# A minibinder against a PAS fold protein from Clostridium magnum

The target was a PAS fold protein from Clostridium magnum, possibly a single domain of it: MSLGNVCGIAMYSVPDYTLLKANQMYLEFLETPHNIPENALGRAVDEIVTGWVNSSAETLWNKIVGSGKSEHVKEFEFDKFSRGTTYWDITFTPLL

The starting design was an 86-residue minibinder: QSARLDFDDVLPYIFFPYNEPRRGRDAYGGPPPAVDLSDPDLDIDAELEKMRPQFLEHLGLSEEQWQRARAELKEMLEEARRARRQ

Computed backbone of the complex, before any changes:
Amino acid sequence: MSLGNVCGIAMYSVPDYTLLKANQMYLEFLETPHNIPENALGRAVDEIVTGWVNSSAETLWNKIVGSGKSEHVKEFEFDKFSRGTTYWDITFTPLL
Amino acid sequence: QSARLDFDDVLPYIFFPYNEPRRGRDAYGGPPPAVDLSDPDLDIDAELEKMRPQFLEHLGLSEEQWQRARAELKEMLEEARRARRQ
Repeated sequence: MSLGNVCGIAMYSVPDYTLLKANQMYLEFLETPHNIPENALGRAVDEIVTGWVNSSAETLWNKIVGSGKSEHVKEFEFDKFSRGTTYWDITFTPLL
Repeated sequence: QSARLDFDDVLPYIFFPYNEPRRGRDAYGGPPPAVDLSDPDLDIDAELEKMRPQFLEHLGLSEEQWQRARAELKEMLEEARRARRQ
């Protein structure tokens, strides 16, 4: 396995949650067909992240956007991907 | 036209797949602060240095892995700054 990219990095607009930029590692987290740039960039998070609507991830993001503060969440469980339950360490950094 | 980048328009996200046994670090110092892209005195390298402990200590990256992630993050932050207009 190549471990050259060891974390995903993405930049989304707010309040529409449109994916503006992402590195390859981040895109590889997404499920087909959204795991390539032409199918993810410029699209909303609920279109490109499997199972987003009404997920715990949606709840977390809305909370963080509402607070406007940087947050770090450890071992965030996401169970909507077909590959099974995954756990994520996530840092949210607002850009002003 | 590029979207304006301000506090409410962009949230950069860092995801790390957690497929290994989890060994937390008890001394986590909290996330780095928000980055003010409108600040004319902004030093992106200094902001990245504030993020470094999160990557090395909390995500467990080696120095080489951090430098690679840092380069990608710097490029994104510079693009975001260019997109921001007054």

Binder residues 10 to 18 formed a strand whose backbone paired with target strands on both sides, one around Ala10 and the other around Thr91. A proline-rich binder loop crossed target Ser70 and His72, then ran alongside target Pro94 to Leu96. Binder helix 1 touched target Cys7, while helix 2 covered target Ile9, Met11 and Lys21.

All structures and outcomes here were computed, so even the likely effects remain unverified predictions. Each mutant was built from, and compared with, the best design up to that point, called the working design.

## Helix 1 and the ends of the strand

Q54N, in helix 1, was predicted to be helpful. Binder Gln54 had only grazed target His72 and Thr91, whereas Asn54 hydrogen-bonded to both and rested against Thr91. The shorter side chain probably held its amide at a better distance from these polar partners. Binder Arg22 also gained a salt bridge to target Asp89. This mutant became the working design.

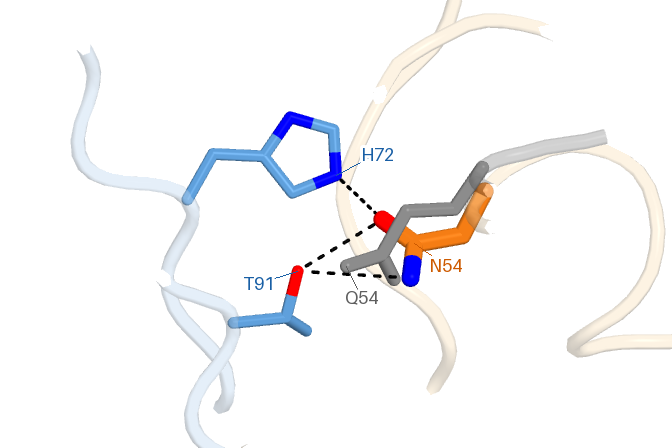
Q54N beside target His72 and Thr91, with the old side chain gray, the new one orange and target residues blue. These views use one predicted model apiece and draw its polar contacts as dashes; some don't hold up in repeat predictions, and the text doesn't count them.

P21N, in the loop after the strand, was predicted to be harmless but no improvement, and was not kept. Binder Pro21 had leaned on target Tyr87, while Asn21 found no lasting partner. That ring contact seemed dispensable.

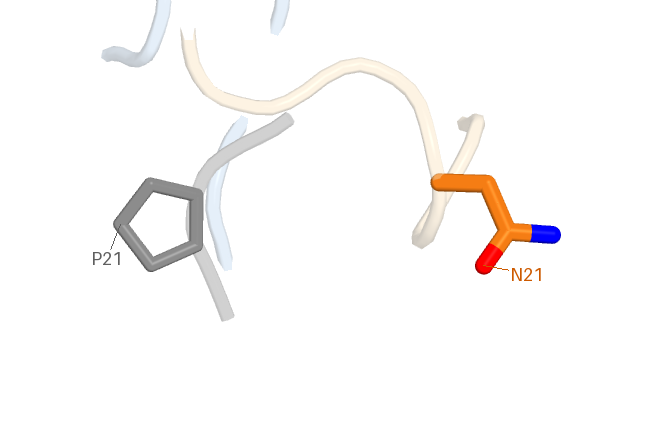
P21N, with the old binder laid onto the new pose and no target residue near enough to draw.

P17A with P21S came out about level by the score and was also set aside. In the strand, binder Ala17 kept the proline's contact with target Trp88 and added Phe29, while binder Ser21 touched target Glu75 in place of Tyr87. The pose shifted and the salt bridge to target Asp89 disappeared, so gains and losses may have cancelled.

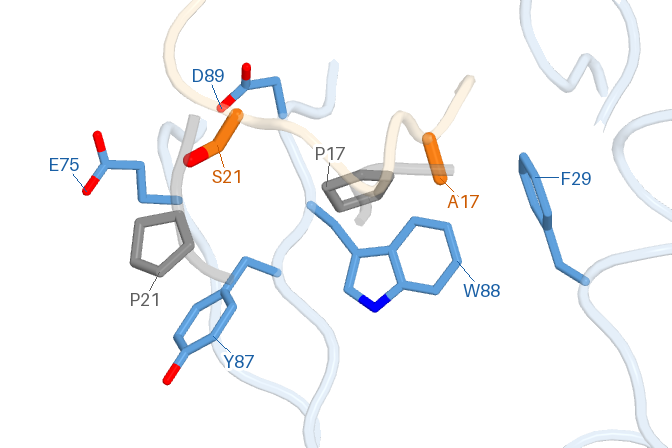
P17A and P21S near target Phe29, Glu75, Tyr87 and Trp88, with the old binder laid onto the new pose.

F7M with N54S was likewise predicted to be harmless, without displacing the working design. In the N-terminal loop, binder Phe7 had spread over target Val14, Val65, Gly68 and Leu96, whereas Met7 reached only Leu95. Binder Ser54 kept the hydrogen bonds to target His72 and Thr91, suggesting that another short polar side chain could serve there.

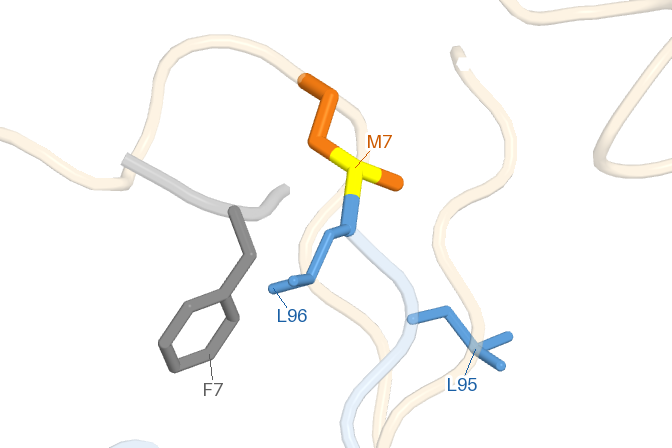
F7M near target Leu95 and Leu96, with the old binder laid onto the new pose.

## The loops along the target's C-terminal strand

D9G, just before the strand, was inferior by the score. In the working design, binder Asp9 lay against target Leu95 and shared a backbone hydrogen bond with it, but Gly9 only brushed Tyr12 and Leu95. Glycine's flexibility may have loosened the entry to the strand. The mutation was dropped.

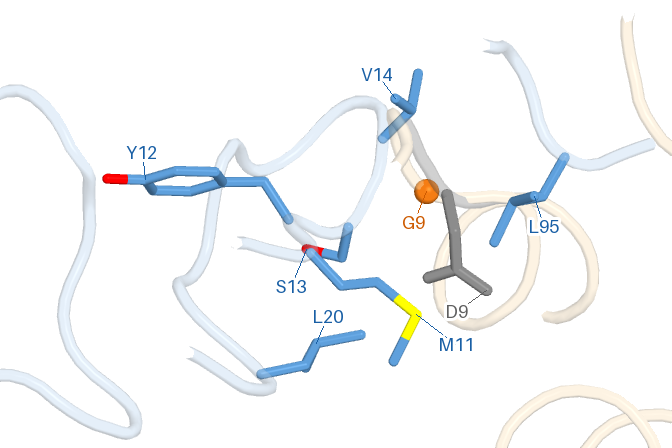
D9G near target Tyr12, Val14 and Leu95.

P32L was predicted to be very harmful and was discarded. Binder Pro32 had hydrogen-bonded through its backbone to target Ser70 and sat against Thr91. With leucine, the model could not place the binder reliably. Proline restricts the backbone, and this loop plausibly needed that stiffness or the ring's compact shape.

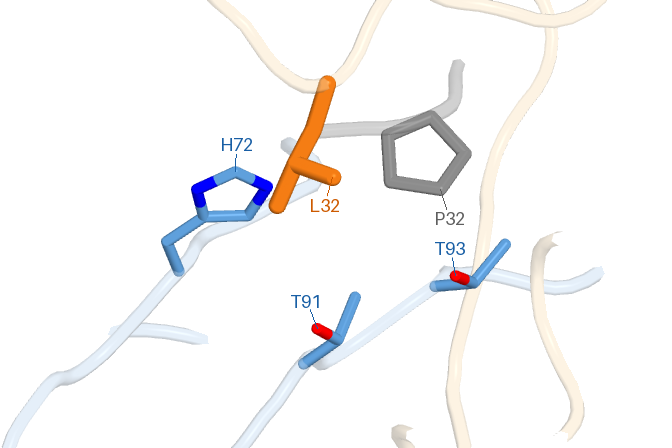
P32L near target His72, Thr91 and Thr93, with the mutant laid onto the earlier pose.

F7T with E79R was far inferior by the score, and no dependable complex emerged. Threonine offered much less hydrophobic surface than binder Phe7 had laid on target Val14, Val65 and Leu96. In helix 2, binder Glu79 had formed a salt bridge with target Lys21, where arginine would bring like charges together. Either change could have been responsible, and neither was kept.

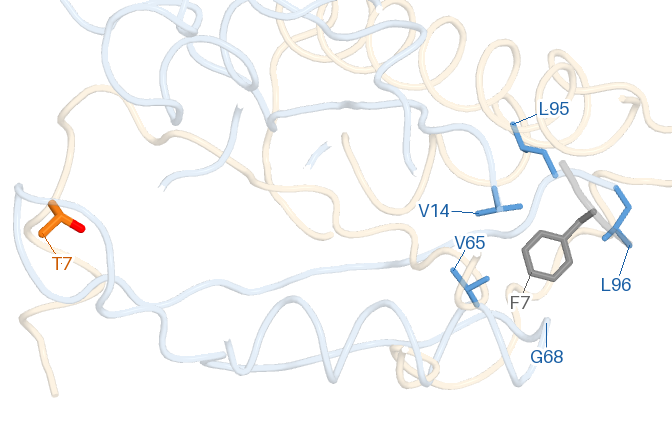
F7T near target Val14, Val65 and Leu96, with the mutant laid onto the earlier pose.

A34G was predicted to be very harmful as well and was rejected. Binder Ala34 had made a backbone hydrogen bond to target Ser70 and nestled against Pro94 and Leu96. The mutant's placement was uncertain, perhaps because glycine both removed the methyl group and freed the loop.

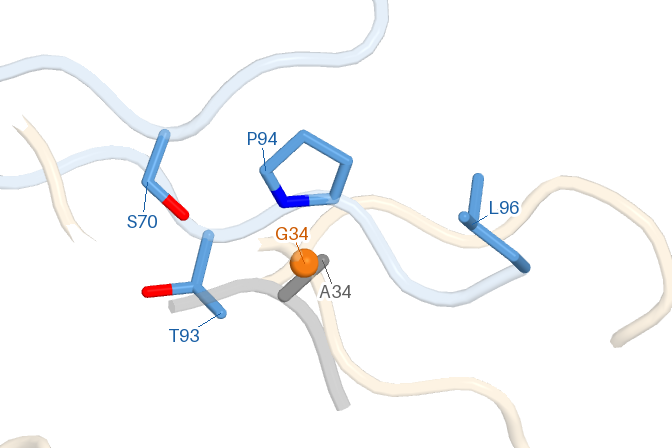
A34G near target Ser70, Pro94 and Leu96.

S38G with F55L proved inferior by the score and went no further. Binder loop position 38 hardly reached target Leu96 with either residue. In helix 1, binder Phe55 had covered target Cys7, whereas Leu55 met Thr91, against which binder Asn54 no longer packed. That rearrangement was a possible cause, though the two mutations were not separated.

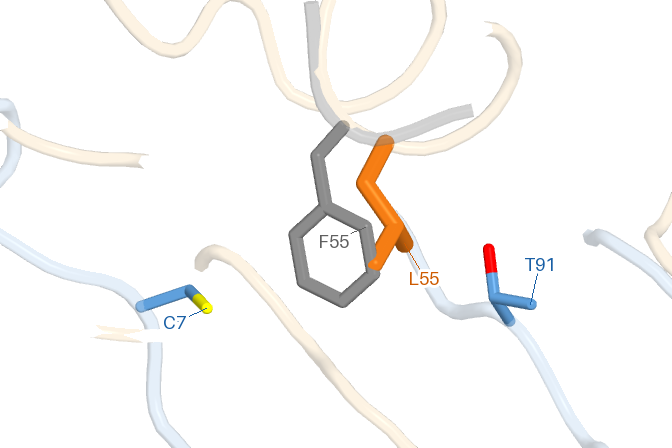
F55L near target Cys7 and Thr91.

## The start of the strand and its neighbours

L11E with E72L was predicted to be very harmful, left the binding mode unresolved and was abandoned. Binder Leu11 had lain on target Met11 and Leu95, a hydrophobic surface poorly suited to a carboxylate. In helix 2, binder Glu72 had hydrogen-bonded to target Asn23, which a leucine side chain cannot do. Both swaps looked chemically mismatched, but their shares of the loss were unknown.

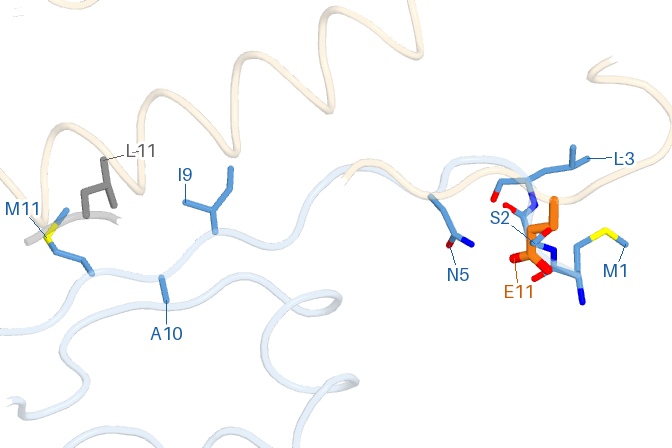
L11E near target Ile9, Ala10 and Met11, with the mutant laid onto the earlier pose.

P12L with G30A was superior by the score and became the working design. Binder Pro12 had paired with target Ala10 and faced Tyr12, Trp61 and Phe92, one place out of step with the starting model. Leu12 instead lay on target Met11 and Leu95 and made a backbone hydrogen bond with Thr93, while binder Tyr13 gained contact with target Ala10 and Ile90. Unlike proline, leucine has a backbone NH to offer a sheet, which may have settled the strand's register. Binder loop position 30 stayed at the fringe of target His72, but its contribution could not be excluded.

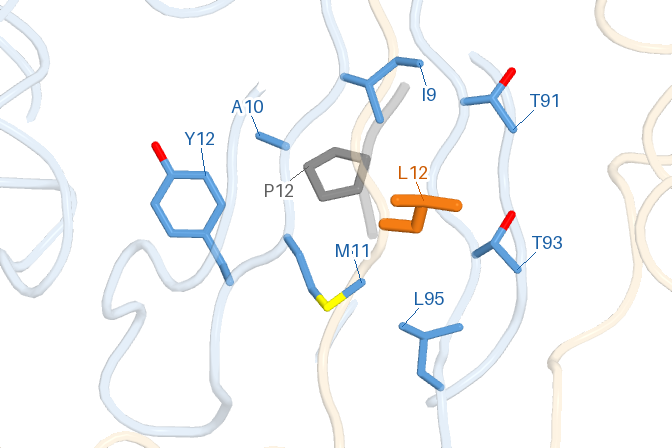
P12L near target Ala10, Met11, Thr93 and Leu95.

A34G, tried on this new background, was predicted to be harmful and was again rejected. Binder Gly34 kept the backbone hydrogen bond to target Ser70 but lost alanine's contact with Pro94. The penalty was milder than before, yet both results pointed to a role for the methyl group or for a less flexible backbone.

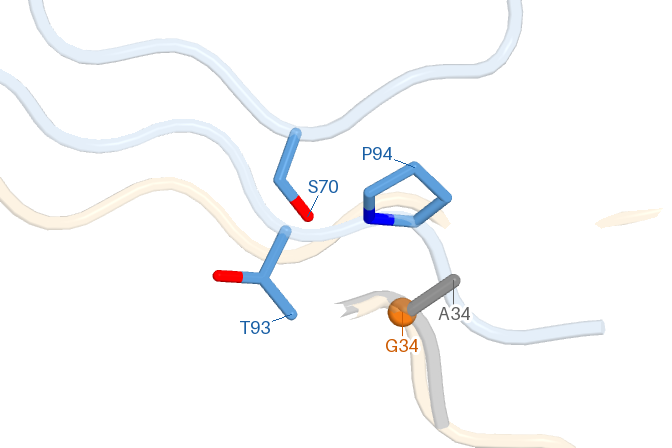
A34G near target Ser70, Thr93 and Pro94.

F16R with A34G was roughly even with the working design by the score and was not adopted. In the strand, binder Phe16 had touched target Cys7 and paired with the backbone of Asp89, whereas Arg16 lay against Phe29. Binder Gly34 again lacked the contact with target Pro94. Since A34G alone had been harmful, arginine apparently compensated, though the contacts did not show how.

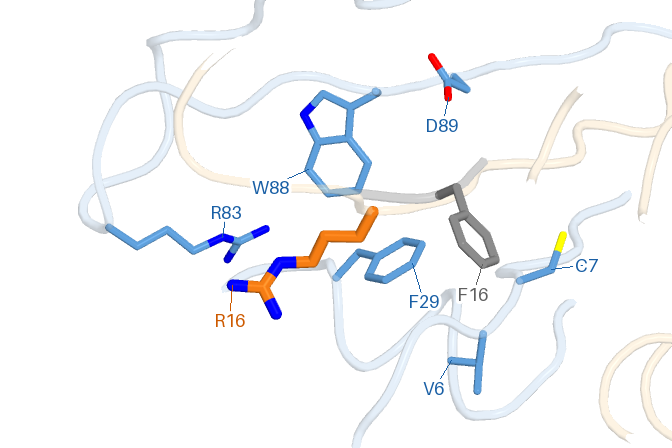
F16R near target Cys7, Phe29 and Asp89.

D9G with P32L was far inferior by the score, gave no trustworthy pose and was dropped. Binder Asp9 had by now been resting on target Val14, and binder Pro32 still engaged target Ser70 and Thr91. Each mutation had been predicted to be harmful on the earlier working design, and the revised strand did not rescue the pair.

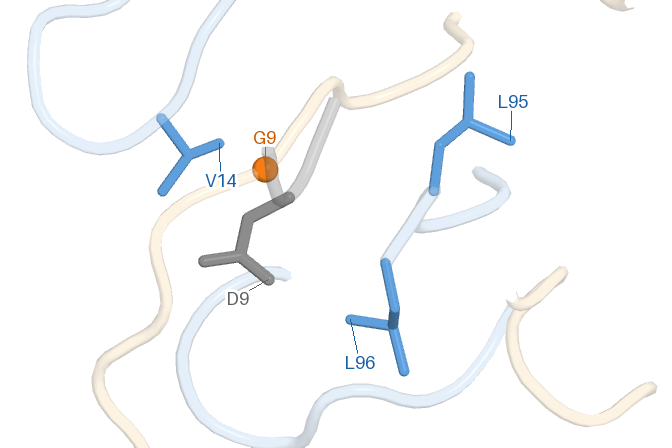
D9G near target Val14, Leu95 and Leu96.

## The aromatic patch and the proline-rich loop

Y13V with P33Y was predicted to be very harmful and was not kept. Binder Val13 retained the backbone bond to target Ala10 and contact with Trp61 and Phe92, but lacked tyrosine's reach to Tyr26 and Ile90. Binder Pro33 had scarcely met the target, while Tyr33 formed a backbone hydrogen bond to target Ser70. Nearby, binder Pro31 stopped packing against target Ser70, Glu71 and His72, suggesting a distorted loop.

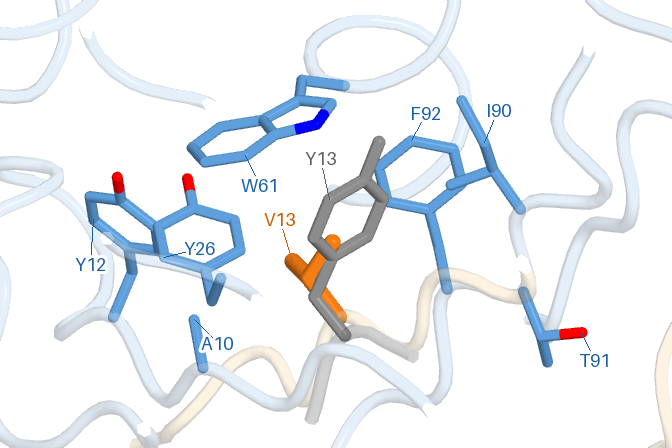
Y13V near target Tyr26, Trp61, Ile90 and Phe92.

P33Y with K50R was also far inferior by the score and was discarded. Binder position 50, in helix 1, had no persistent target contact with either residue. Binder Tyr33 bonded to target Ser70 and touched Thr93, but binder Pro31 again lost its packing on Ser70. As the mutation shared by both mutants, P33Y was the likelier culprit: the proline may have shaped the loop despite making little contact itself.

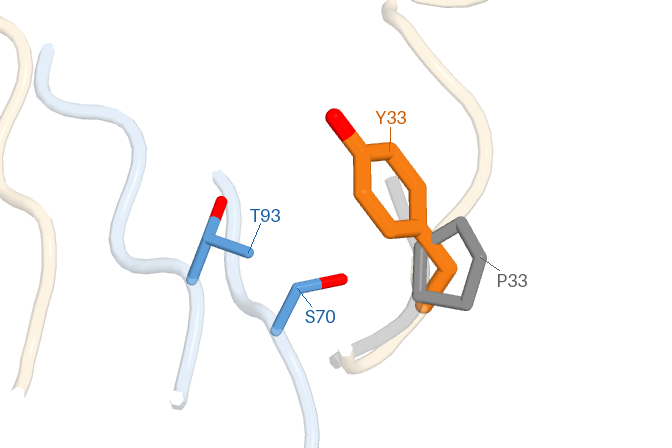
P33Y near target Ser70 and Thr93.

Y13V with F16R was predicted to be helpful and became the working design. Binder Val13 again paired with target Ala10 and touched Trp61 and Phe92. Binder Arg16 kept the backbone bond to target Asp89 and lay on Val6 in place of Cys7, which binder Leu61 now contacted. Binder Ile14 also gained contact with target Ile9. Valine favors strands, and arginine might suit the neighbourhood of acidic Asp89, although its side chain formed no salt bridge there. Neither mutation was tested alone, so the gain belonged to the pair.

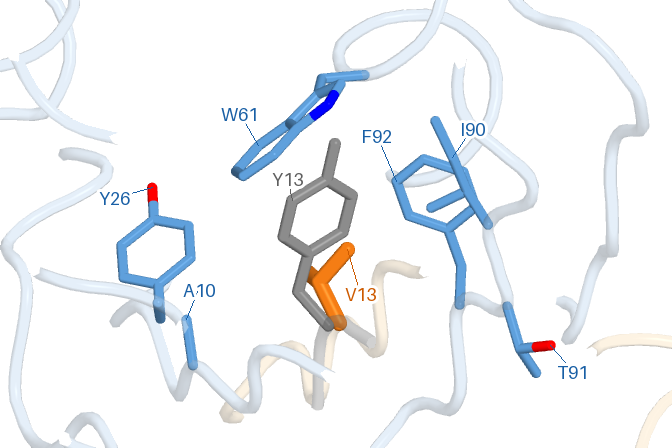
Y13V near target Ala10, Trp61 and Phe92.

V13I was predicted to be harmless but brought no gain, so valine stayed. Binder Ile13 made the same backbone bond to target Ala10 and the same contacts with Trp61 and Phe92. This aromatic patch seemed to accept either beta-branched side chain.

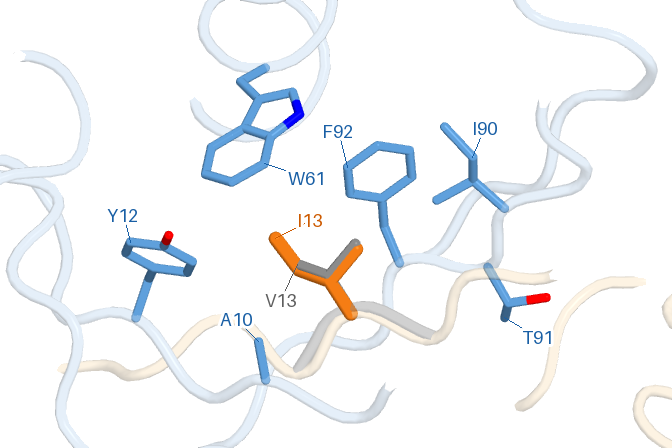
V13I near target Ala10, Trp61 and Phe92.

## The final design

The best design carried P12L, Y13V, F16R, G30A and Q54N. It was far superior to the start by the score, and its interface was predicted with confidence.

Its sequence was: QSARLDFDDVLLVIFRPYNEPRRGRDAYGAPPPAVDLSDPDLDIDAELEKMRPNFLEHLGLSEEQWQRARAELKEMLEEARRARRQ

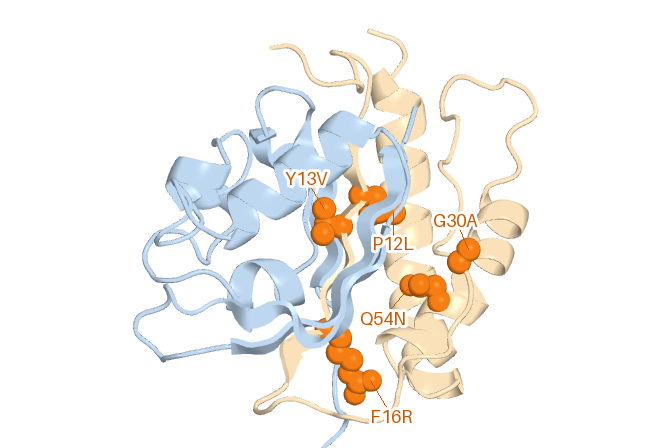
The final complex, with the target pale blue, the binder pale orange and the side chains that differ from the start as orange spheres.

## What this target wants from a binder

The predictions favored a binder strand paired on both edges, with target Gly8 to Tyr12 on one side and Tyr87 to Leu95 on the other. Its key side chains were hydrophobic: binder Leu12 on target Met11 and Leu95, valine or isoleucine at binder position 13 on target Trp61 and Phe92, and binder Phe15, never varied, among target Tyr26, Phe29 and Trp88. Binder position 16 accommodated arginine, and position 21 was tolerant.

Around the strand, the models favored a short hydrogen-bonding residue at binder position 54, facing target His72 and Thr91. They also favored a firm loop over target Ser70 and Pro94, built from binder Pro32, Ala34 and probably Pro33. Helix 2 supplied hydrophobic cover for target Ile9 and Met11, with binder Glu72 and Glu79 meeting target Asn23 and Lys21.

The clearest changes to avoid were glycine at binder position 9 or 34 and leucine at 32. On evidence from paired mutations only, the predictions also argued against tyrosine at 33 and, more tentatively, against threonine at 7, a charge at 11, a smaller side chain at 55, and loss of the glutamates at 72 and 79.